Mutations in an antibody Fv designed against Stenotrophomonas osmotically-inducible protein Y

The target sequence, which may represent one domain of the protein, is: MSSALSVSSATKAAMITTKVKAELLATKDVSGMDIKVETVNGVVSLSGTVDTQVEADRAVAVARAIEGVSRVDDSGLVVRNKS

The starting Fv is: VH: QVQLQQSGAELVKPGASVKLSCKASGYNFDIFIMYWVKQRPGQGLEWIGEIFPEFGITNFNEKFKSKATLTVDKSSSTAYMQLSSLTSEDSAVYYCTRGILTTYWGQGTLVTVSA VL: DIQMTQSPASLSVSVGETVTITCRASENVRDSLAWYQQKQGKSPQLLVYAASILGDGVPSRFSGSGSGTQYSLKINSLQSEDFGSYYCQHNFKTPYTFGGGTKLEIK

Predicted starting complex, target first:
Amino acid sequence: MSSALSVSSATKAAMITTKVKAELLATKDVSGMDIKVETVNGVVSLSGTVDTQVEADRAVAVARAIEGVSRVDDSGLVVRNKS
Amino acid sequence: QVQLQQSGAELVKPGASVKLSCKASGYNFDIFIMYWVKQRPGQGLEWIGEIFPEFGITNFNEKFKSKATLTVDKSSSTAYMQLSSLTSEDSAVYYCTRGILTTYWGQGTLVTVSA
Amino acid sequence: DIQMTQSPASLSVSVGETVTITCRASENVRDSLAWYQQKQGKSPQLLVYAASILGDGVPSRFSGSGSGTQYSLKINSLQSEDFGSYYCQHNFKTPYTFGGGTKLEIK
């Protein structure tokens, strides 16, 4: 178990990505969406297709709430349904 | 269905140690952080710490850093918290809860420290 | 550590009233703020996360609001099942501290 020493930036990014993916899976309205998650230097990039703007906003809110996330880039999210 | 099943009540002597368990089912145990929370009778909630099973990484409230040890057994989807050097201040109900979105809580384990 | 100051500590109200509970963080927690309800003898239950998003199955009479260091939980048209204790918690950076709690009692 390594918890008190140095955690590399690659490991931090992998932890954030895994946390974001897990919390999206746990969030009812977005759990069925195919959202890709990538993390670089605290910036989480979300891409893929969601059904509504509400779901897009919720995915962003979930990702932003994760410790270590400085910014969420949602430019890769495409909203499929207009209504 | 997500469930967190905690071990039964403990009656222990001052100075001893106790190891509490929290068995998870209904989800991928490895990728969700597990939080542990303390509640003394009639009092509020205290966040003890967390463990991320995938990476084996822990973080603690400094108050509990020398008191609590967190481990997991991924093969049995079970989280453990060991409390050491018990005093009456450690008498409380202890909860596990799946973080970060804490929809699911264990039922709590009562620990009573009695001379 | 980020300190969470919750007020009031207790409240005595009647069914049908509207209640607001507040939580102040000692530093900006960027909406990483949750609210919980705990009935006596039970585990806490998540009501609100990310400051304003209702948890699954939570009645719409509950709402969360706020930003930065100031957050509120509002219960419109209080029901008999709403009596119990309420806690805020931030999850911005470890340790994820709780507020001191608000005990909501029937008048």

The site is largely helical. One stretch of the target presents Ala14, Met15, Thr18, Lys19, Ala22, Glu23 and Ala26, followed by Lys28 in a loop. Another presents Arg58, Val62 and Ala65, followed by loop residues including Ile66, Glu67 and Ser70. Numbering is sequential within each chain. Residues marked heavy or light belong to the antibody, and all others to the target. Every structure and binding effect described here is inferred by computation, not observed in an experiment.

At the start, heavy Ile31, Phe32, Ile33, Phe52, Phe55 and Ile57 lay hydrophobic side chains along the first stretch. In CDR-H3, heavy Ile100 and Leu101 hydrogen-bond to Glu23 through their backbone. Light Ile53, Asp56 and Tyr96 meet Arg58, Lys28 and Glu67, respectively. Each step mutates the best design so far and is compared with it.

Step 1 introduces heavy Phe32→Arg/heavy Ile100→Arg/light Arg30→Gln, and predicted binding is greatly reduced. Beforehand, heavy Phe32 covers Ala22 and Ala26, heavy Ile100 lies against Lys19, Glu23 and Ile66, and light Arg30 only grazes Val69 and Ser70. The variant cannot be placed reliably on the target. Two hydrophobic contact residues have become charged, one beside the positive Lys19, which is a plausible cause, although the mutations are not tested separately.

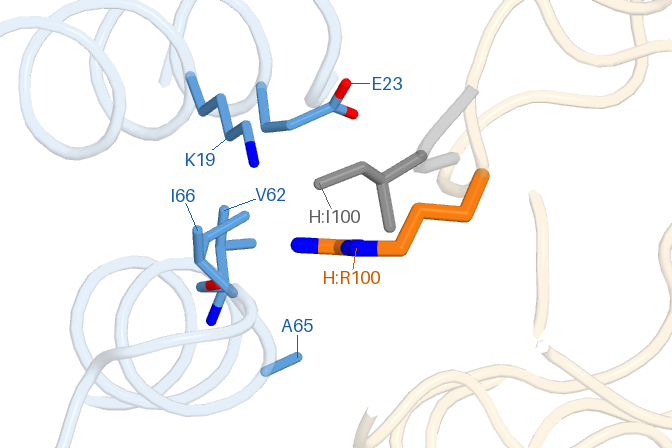
Heavy Ile100→Arg is laid onto the earlier pose, with the old side chain in gray, the new one in orange and target Lys19, Glu23, Val62, Ala65 and Ile66 in blue. Only one of the repeated predictions is pictured each time, with dashes for its possible hydrogen bonds; the discussion ignores those that don't recur across predictions.

In step 2, heavy Phe55→Ile/heavy Gly99→Ala/light Ser32→Tyr makes the modelled interaction much weaker. Heavy Phe55 originally rests on Ala14 and Met15, while heavy Gly99 and light Ser32 just reach Glu23 and Ala65, respectively. No dependable complex emerges. Either the loss of the aromatic ring or crowding at the two small positions could be responsible.

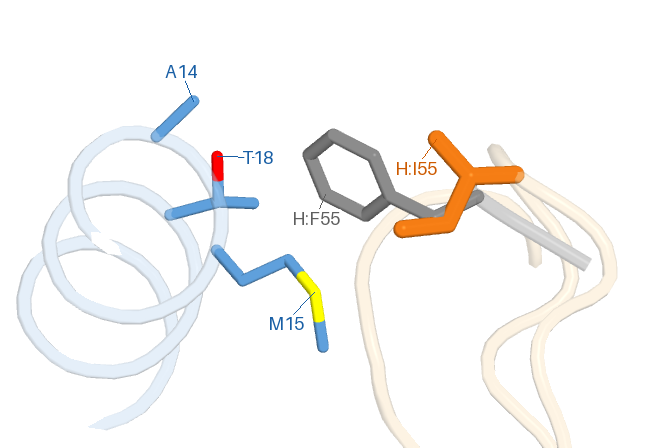
Heavy Phe55→Ile is overlaid on the earlier pose near target Ala14, Met15 and Thr18.

Step 3, light Ile53→Leu, is expected to help, and the variant becomes the best design so far. Both side chains pack against Arg58, whose hydrocarbon stem offers a surface for a nonpolar partner. Leucine branches farther from the backbone and may fit that surface better, but the unchanged contact does not itself explain the gain.

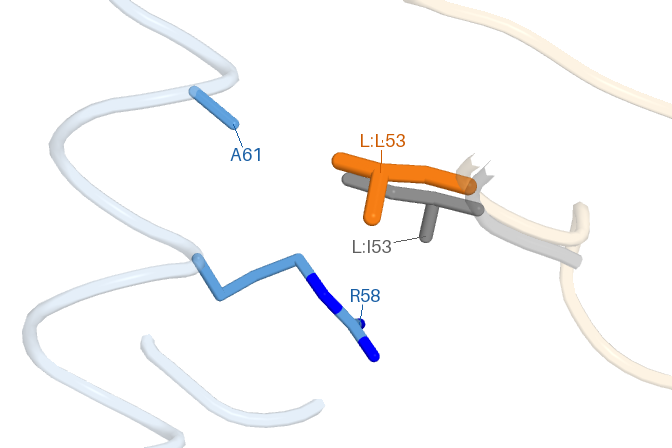
Light Ile53→Leu is shown with target Arg58 and Ala61.

Heavy Phe32→Gly, in step 4, is predicted to be harmful. The ring covers Ala22 and Ala26, whereas glycine only skims Thr18 and Ala22. Neighbouring heavy Ile31 also loses its packing on Thr18 and Ala22, and a new contact between heavy Leu101 and Glu23 does not compensate. Alanines leave a shallow patch on a helix, which a large side chain seems well suited to cover.

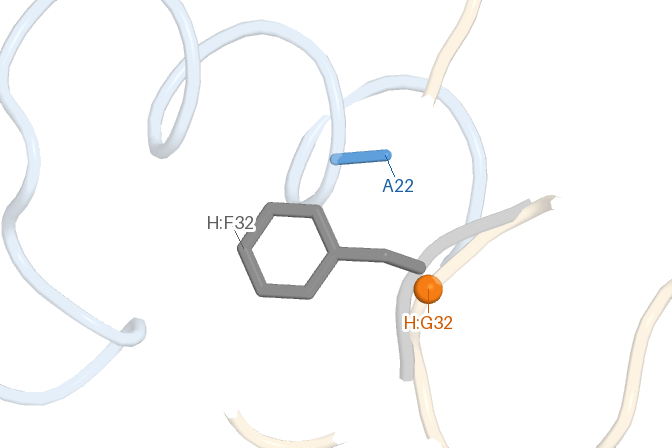
Heavy Phe32→Gly is shown near target Ala22, with the old binder laid onto the new pose.

Step 5 combines heavy Phe52→Asp/heavy Ile100→Val/light Asn91→Ala and is expected to hurt severely. Heavy Phe52 had spanned Met15, Thr18 and Lys19, heavy Ile100 had packed beside Glu23, and light Asn91 had been in slight contact with Ala65. The binding mode is now uncertain. Aspartate might pair with Lys19 but cannot replace a broad nonpolar surface; its share of the loss is unknown.

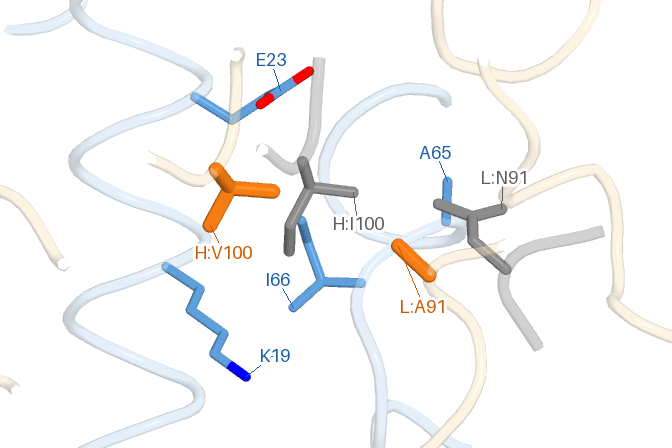
Heavy Ile100→Val and light Asn91→Ala are shown with target Lys19, Glu23, Ala65 and Ile66.

With heavy Ile100→Ala alone in step 6, the modelled interaction gets far weaker. Alanine is too short to reproduce the packing on Lys19, Glu23 and Ile66, and no credible pose is found. The backbone group that bonds to Glu23 is still present, so the side chain probably matters in its own right, perhaps by holding the loop in place.

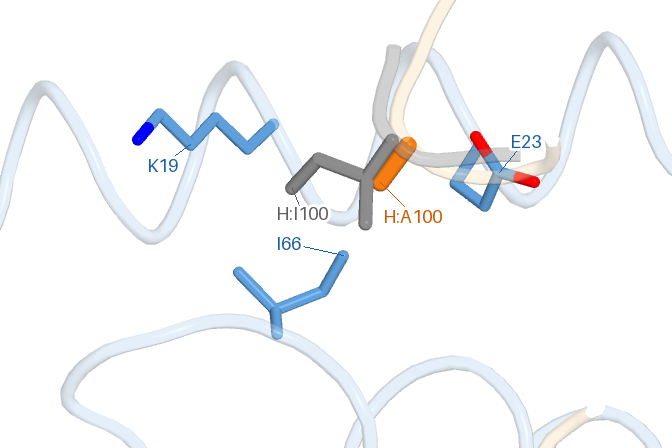
Heavy Ile100→Ala is shown with target Lys19, Glu23 and Ile66.

Step 7 makes heavy Gly56→Asp, and predicted binding is greatly improved. The glycine has no consistent target contact, and the aspartate merely brushes Met1. The larger changes lie in CDR-H3, where heavy Leu101 gains packing on Glu23, Val62 and Ala65, while heavy Ile100 stops packing on Glu23. The effect therefore looks indirect: replacing a flexible glycine may steady CDR-H2 and adjust how the Fv sits. The mutation is carried forward.

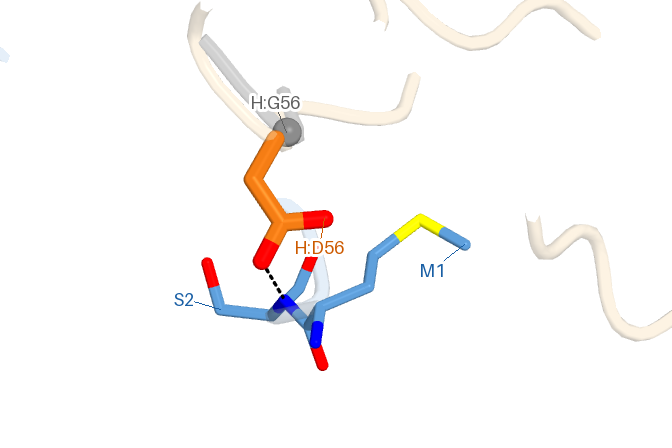
Heavy Gly56→Asp is shown with target Met1 and Ser2.

After light Phe92→Tyr in step 8, predicted binding is essentially unchanged. Either ring makes only marginal contact with Glu67, and the added hydroxyl finds no hydrogen-bond partner on the target. Light Lys93 gains packing on Glu67 without evident benefit, and phenylalanine is retained.

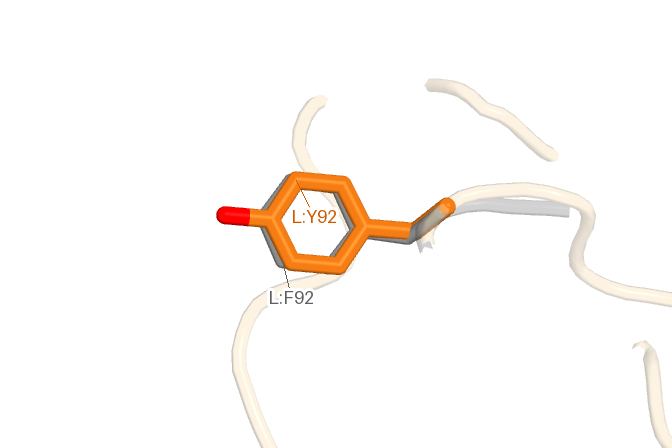
Light Phe92→Tyr is shown, with no target residue near enough to be drawn.

Step 9, heavy Ile51→Leu/heavy Phe55→Tyr/light Thr94→Ile, is predicted to be very harmful. In the best design so far, heavy Phe55 lies across Ala14, Met15 and Thr18, heavy Ile51 makes no stable target contact, and light Thr94 grazes Glu67. The variant has no well-defined placement. A hydroxyl could be awkward on the largely nonpolar patch under the ring, but the other two mutations may also contribute.

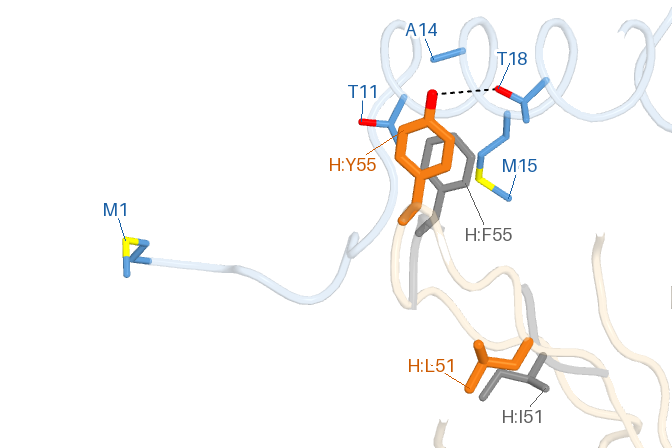
Heavy Phe55→Tyr and heavy Ile51→Leu are shown with target Met1, Thr11, Ala14, Met15 and Thr18.

In step 10, heavy Leu101→Val is predicted to be harmless but no improvement. Valine keeps the backbone hydrogen bond to Glu23 and packing on Glu23 and Ala65, while losing Val62 and Ile66. Meanwhile light Asp56 forms a salt bridge with Lys28, light Asn91 hydrogen-bonds to the Ala65 backbone, and light Lys93 packs on Glu67. These gains may offset the shorter reach. Leucine stays.

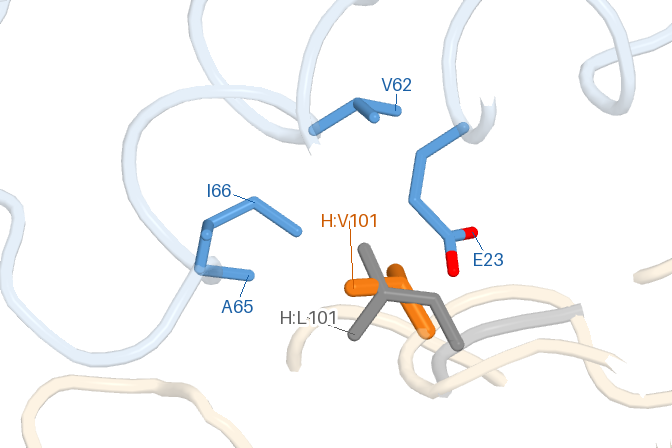
Heavy Leu101→Val is shown with target Glu23, Val62, Ala65 and Ile66.

Heavy Asp56→Leu, in step 11, leaves the modelled interaction about as strong as before. The faint contact with Met1 disappears, and light Lys93 packs on Glu67. Since a nonpolar residue serves about equally well, the benefit in step 7 probably comes from replacing glycine rather than from adding a negative charge. Aspartate is kept.

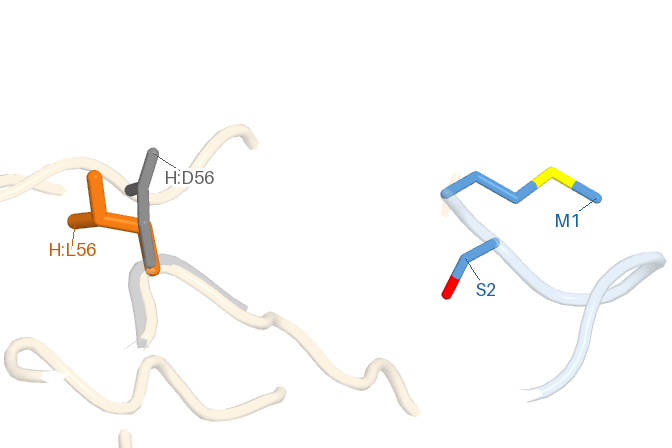
Heavy Asp56→Leu is shown with target Met1 and Ser2.

Step 12 applies heavy Ile33→Leu/heavy Phe55→Trp/heavy Asp56→Tyr, and predicted binding is sharply reduced. The mutations alter the packing partner of Lys19, enlarge the ring over Ala14, Met15 and Thr18, and put another ring at the position near Met1. The complex can no longer be modelled with confidence. Adjacent bulky residues may overcrowd CDR-H2, though no single cause is isolated.

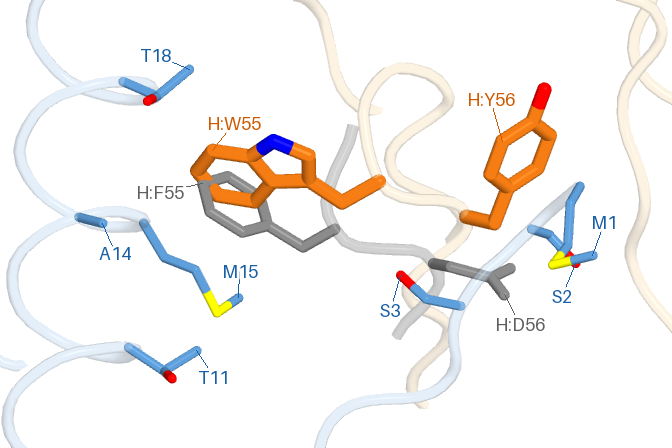
Heavy Phe55→Trp and heavy Asp56→Tyr are shown with target residues including Met1, Ala14, Met15 and Thr18.

In step 13, heavy Phe55→Leu by itself is expected to hurt badly. Leucine remains hydrophobic but lacks the flat face that phenylalanine lays on Ala14, Met15 and Thr18, and the variant finds no reliable pose. Together with the combinations carrying isoleucine, tyrosine or tryptophan here, this suggests a need for the particular size, shape and nonpolar character of a phenyl ring.

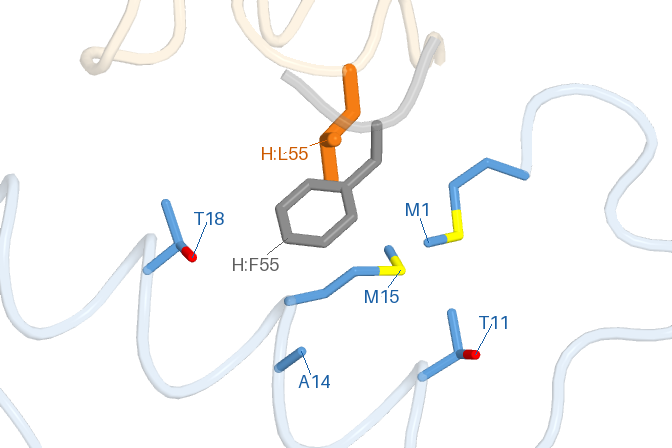
Heavy Phe55→Leu is shown with target Met1, Thr11, Ala14, Met15 and Thr18.

With heavy Ile33→Val/light Asn91→Val/light Lys93→Arg in step 14, the modelled interaction gets stronger, and all three mutations are carried forward. Heavy Val33 only grazes Lys19, where isoleucine had packed against it. Light Val91 remains in slight contact with Ala65 and Glu67, as does light Arg93 with Glu67. Elsewhere, light Arg30 gains a hydrogen bond to the Ser70 backbone. A small repositioning of the light chain may underlie the gain, which cannot be assigned to any one mutation.

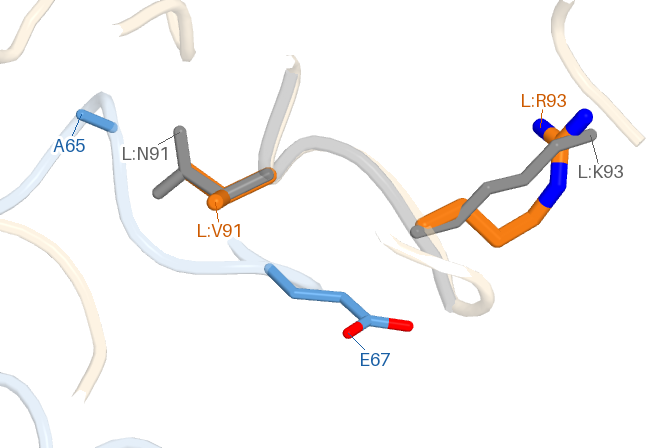
Light Asn91→Val and light Lys93→Arg are shown with target Ala65 and Glu67.

Step 15 tests heavy Ile100→Val alone, which is predicted to be strongly harmful. The backbone bond to Glu23 survives, but the side chain packs on Glu23 and Ile66 instead of Lys19. Heavy Leu101 loses Val62, Ala65 and Ile66, and heavy Glu50 comes close to the like-charged Glu67; heavy Ile57 gains a contact with Val7. Removing a single carbon thus appears to shift the wider interface, consistent with the poor prediction for alanine.

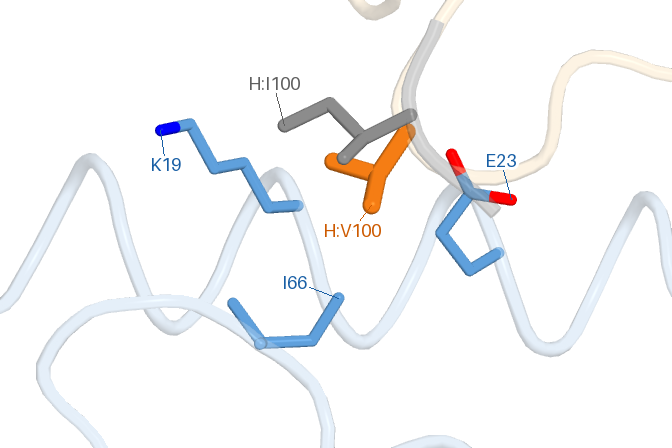
Heavy Ile100→Val is shown with target Lys19, Glu23 and Ile66.

In step 16, heavy Asp56→Gly/light Leu53→Ile/light Arg93→Lys restores three starting residues, and the modelled interaction becomes much weaker. Before the change, heavy Asp56 has no persistent target contact, light Leu53 packs on Arg58, and light Arg93 just reaches Glu67. Afterwards the placement is unresolved. The loss agrees with steps 3 and 7, though it cannot be divided among the reversions.

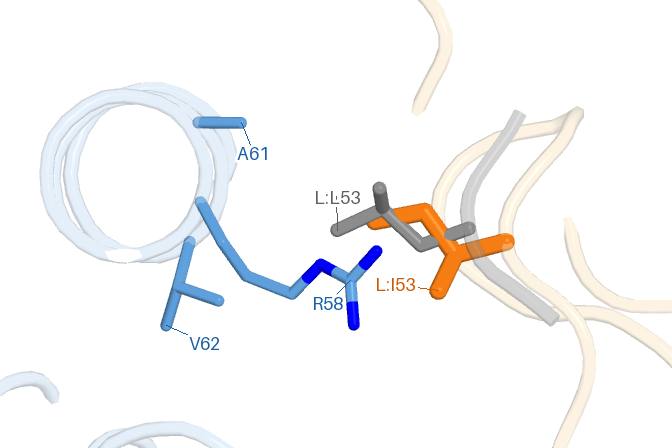
Light Leu53→Ile is shown with target Arg58, Ala61 and Val62.

Light Thr94→Ser, in step 17, is expected to hurt. Both residues make only glancing contact with Glu67, and the variant even gains packing of heavy Val33 on Lys19 and heavy Ile100 on Ile66. The contacts do not account for the loss; the branched threonine may help shape CDR-L3.

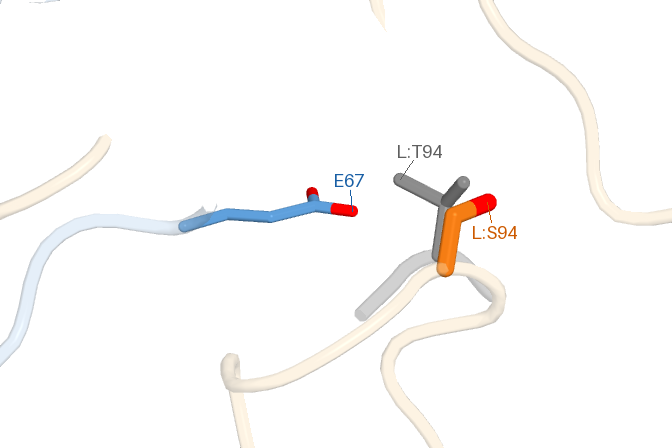
Light Thr94→Ser is shown with target Glu67.

Step 18 brings heavy Phe32→Ile/heavy Gly99→Asn/heavy Leu101→Phe, and predicted binding is greatly reduced. Heavy Asn99 hydrogen-bonds to Glu23 and the Ala22 backbone, heavy Glu50 forms a salt bridge with Lys19, and heavy Ile100 adds packing on Glu23 and Ile66. However, heavy Ile32 loses Ala26, heavy Phe101 loses Val62 and Ile66, heavy Ile31 leaves Thr18 and Ala22, and heavy Phe55 leaves Thr18. The new contacts apparently cannot repay such widespread loss of packing, whichever mutation causes it.

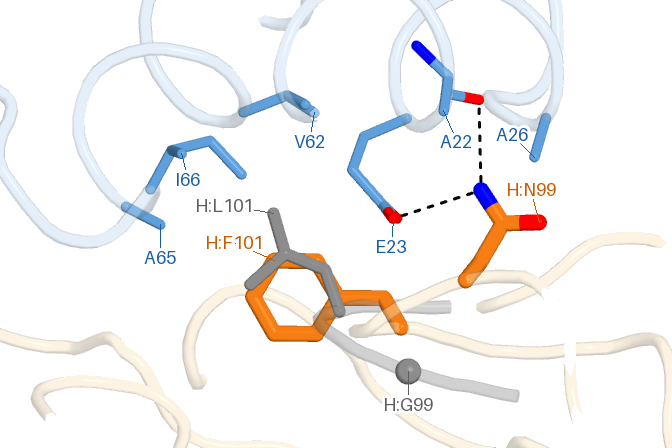
Heavy Leu101→Phe and heavy Gly99→Asn are shown with target Ala22, Glu23, Ala26, Val62, Ala65 and Ile66.

The best design overall is that of step 14, carrying heavy Ile33→Val/heavy Gly56→Asp/light Ile53→Leu/light Asn91→Val/light Lys93→Arg. Its interface is modelled with confidence, and its predicted binding is greatly improved over the start.

Its sequence is: VH: QVQLQQSGAELVKPGASVKLSCKASGYNFDIFVMYWVKQRPGQGLEWIGEIFPEFDITNFNEKFKSKATLTVDKSSSTAYMQLSSLTSEDSAVYYCTRGILTTYWGQGTLVTVSA VL: DIQMTQSPASLSVSVGETVTITCRASENVRDSLAWYQQKQGKSPQLLVYAASLLGDGVPSRFSGSGSGTQYSLKINSLQSEDFGSYYCQHVFRTPYTFGGGTKLEIK

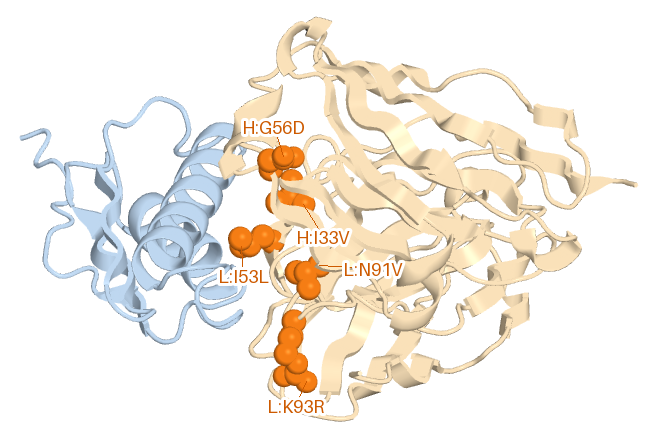
The whole final complex is shown with the target in pale blue, the binder in pale orange and side chains that differ from the start as orange spheres.

Against this target, the predictions favor a close-fitting hydrophobic surface along the helix from Ala14 to Ala26. The clearest preferences are phenylalanine at heavy 55 over Ala14, Met15 and Thr18, isoleucine at heavy 100 against Lys19, and a large side chain, here phenylalanine, at heavy 32 over Ala22 and Ala26. Heavy Ile31, Phe52 and Ile57 complete this surface, although none is tested alone. Heavy 101 accepts leucine or valine against Glu23 and Ala65.

Polar contacts in the model center on Glu23, which hydrogen-bonds to the backbone of heavy Ile100, Leu101 and Thr102. Light Arg30 and Ser32 bond to the backbone of Ser70 and Ala65, respectively, and light Tyr96 bonds to Glu67. Around this core, the predictions favor leucine at light 53 against Arg58, threonine at light 94, and aspartate or leucine in place of glycine at heavy 56. Heavy Val33 with light Val91 and Arg93 is supported only as a set. The predictions disfavor shrinking heavy Phe32, Phe55 or Ile100, even conservatively at the latter two, and suggest avoiding a close approach of heavy Glu50 to Glu67 or trading established packing for extra polar contacts.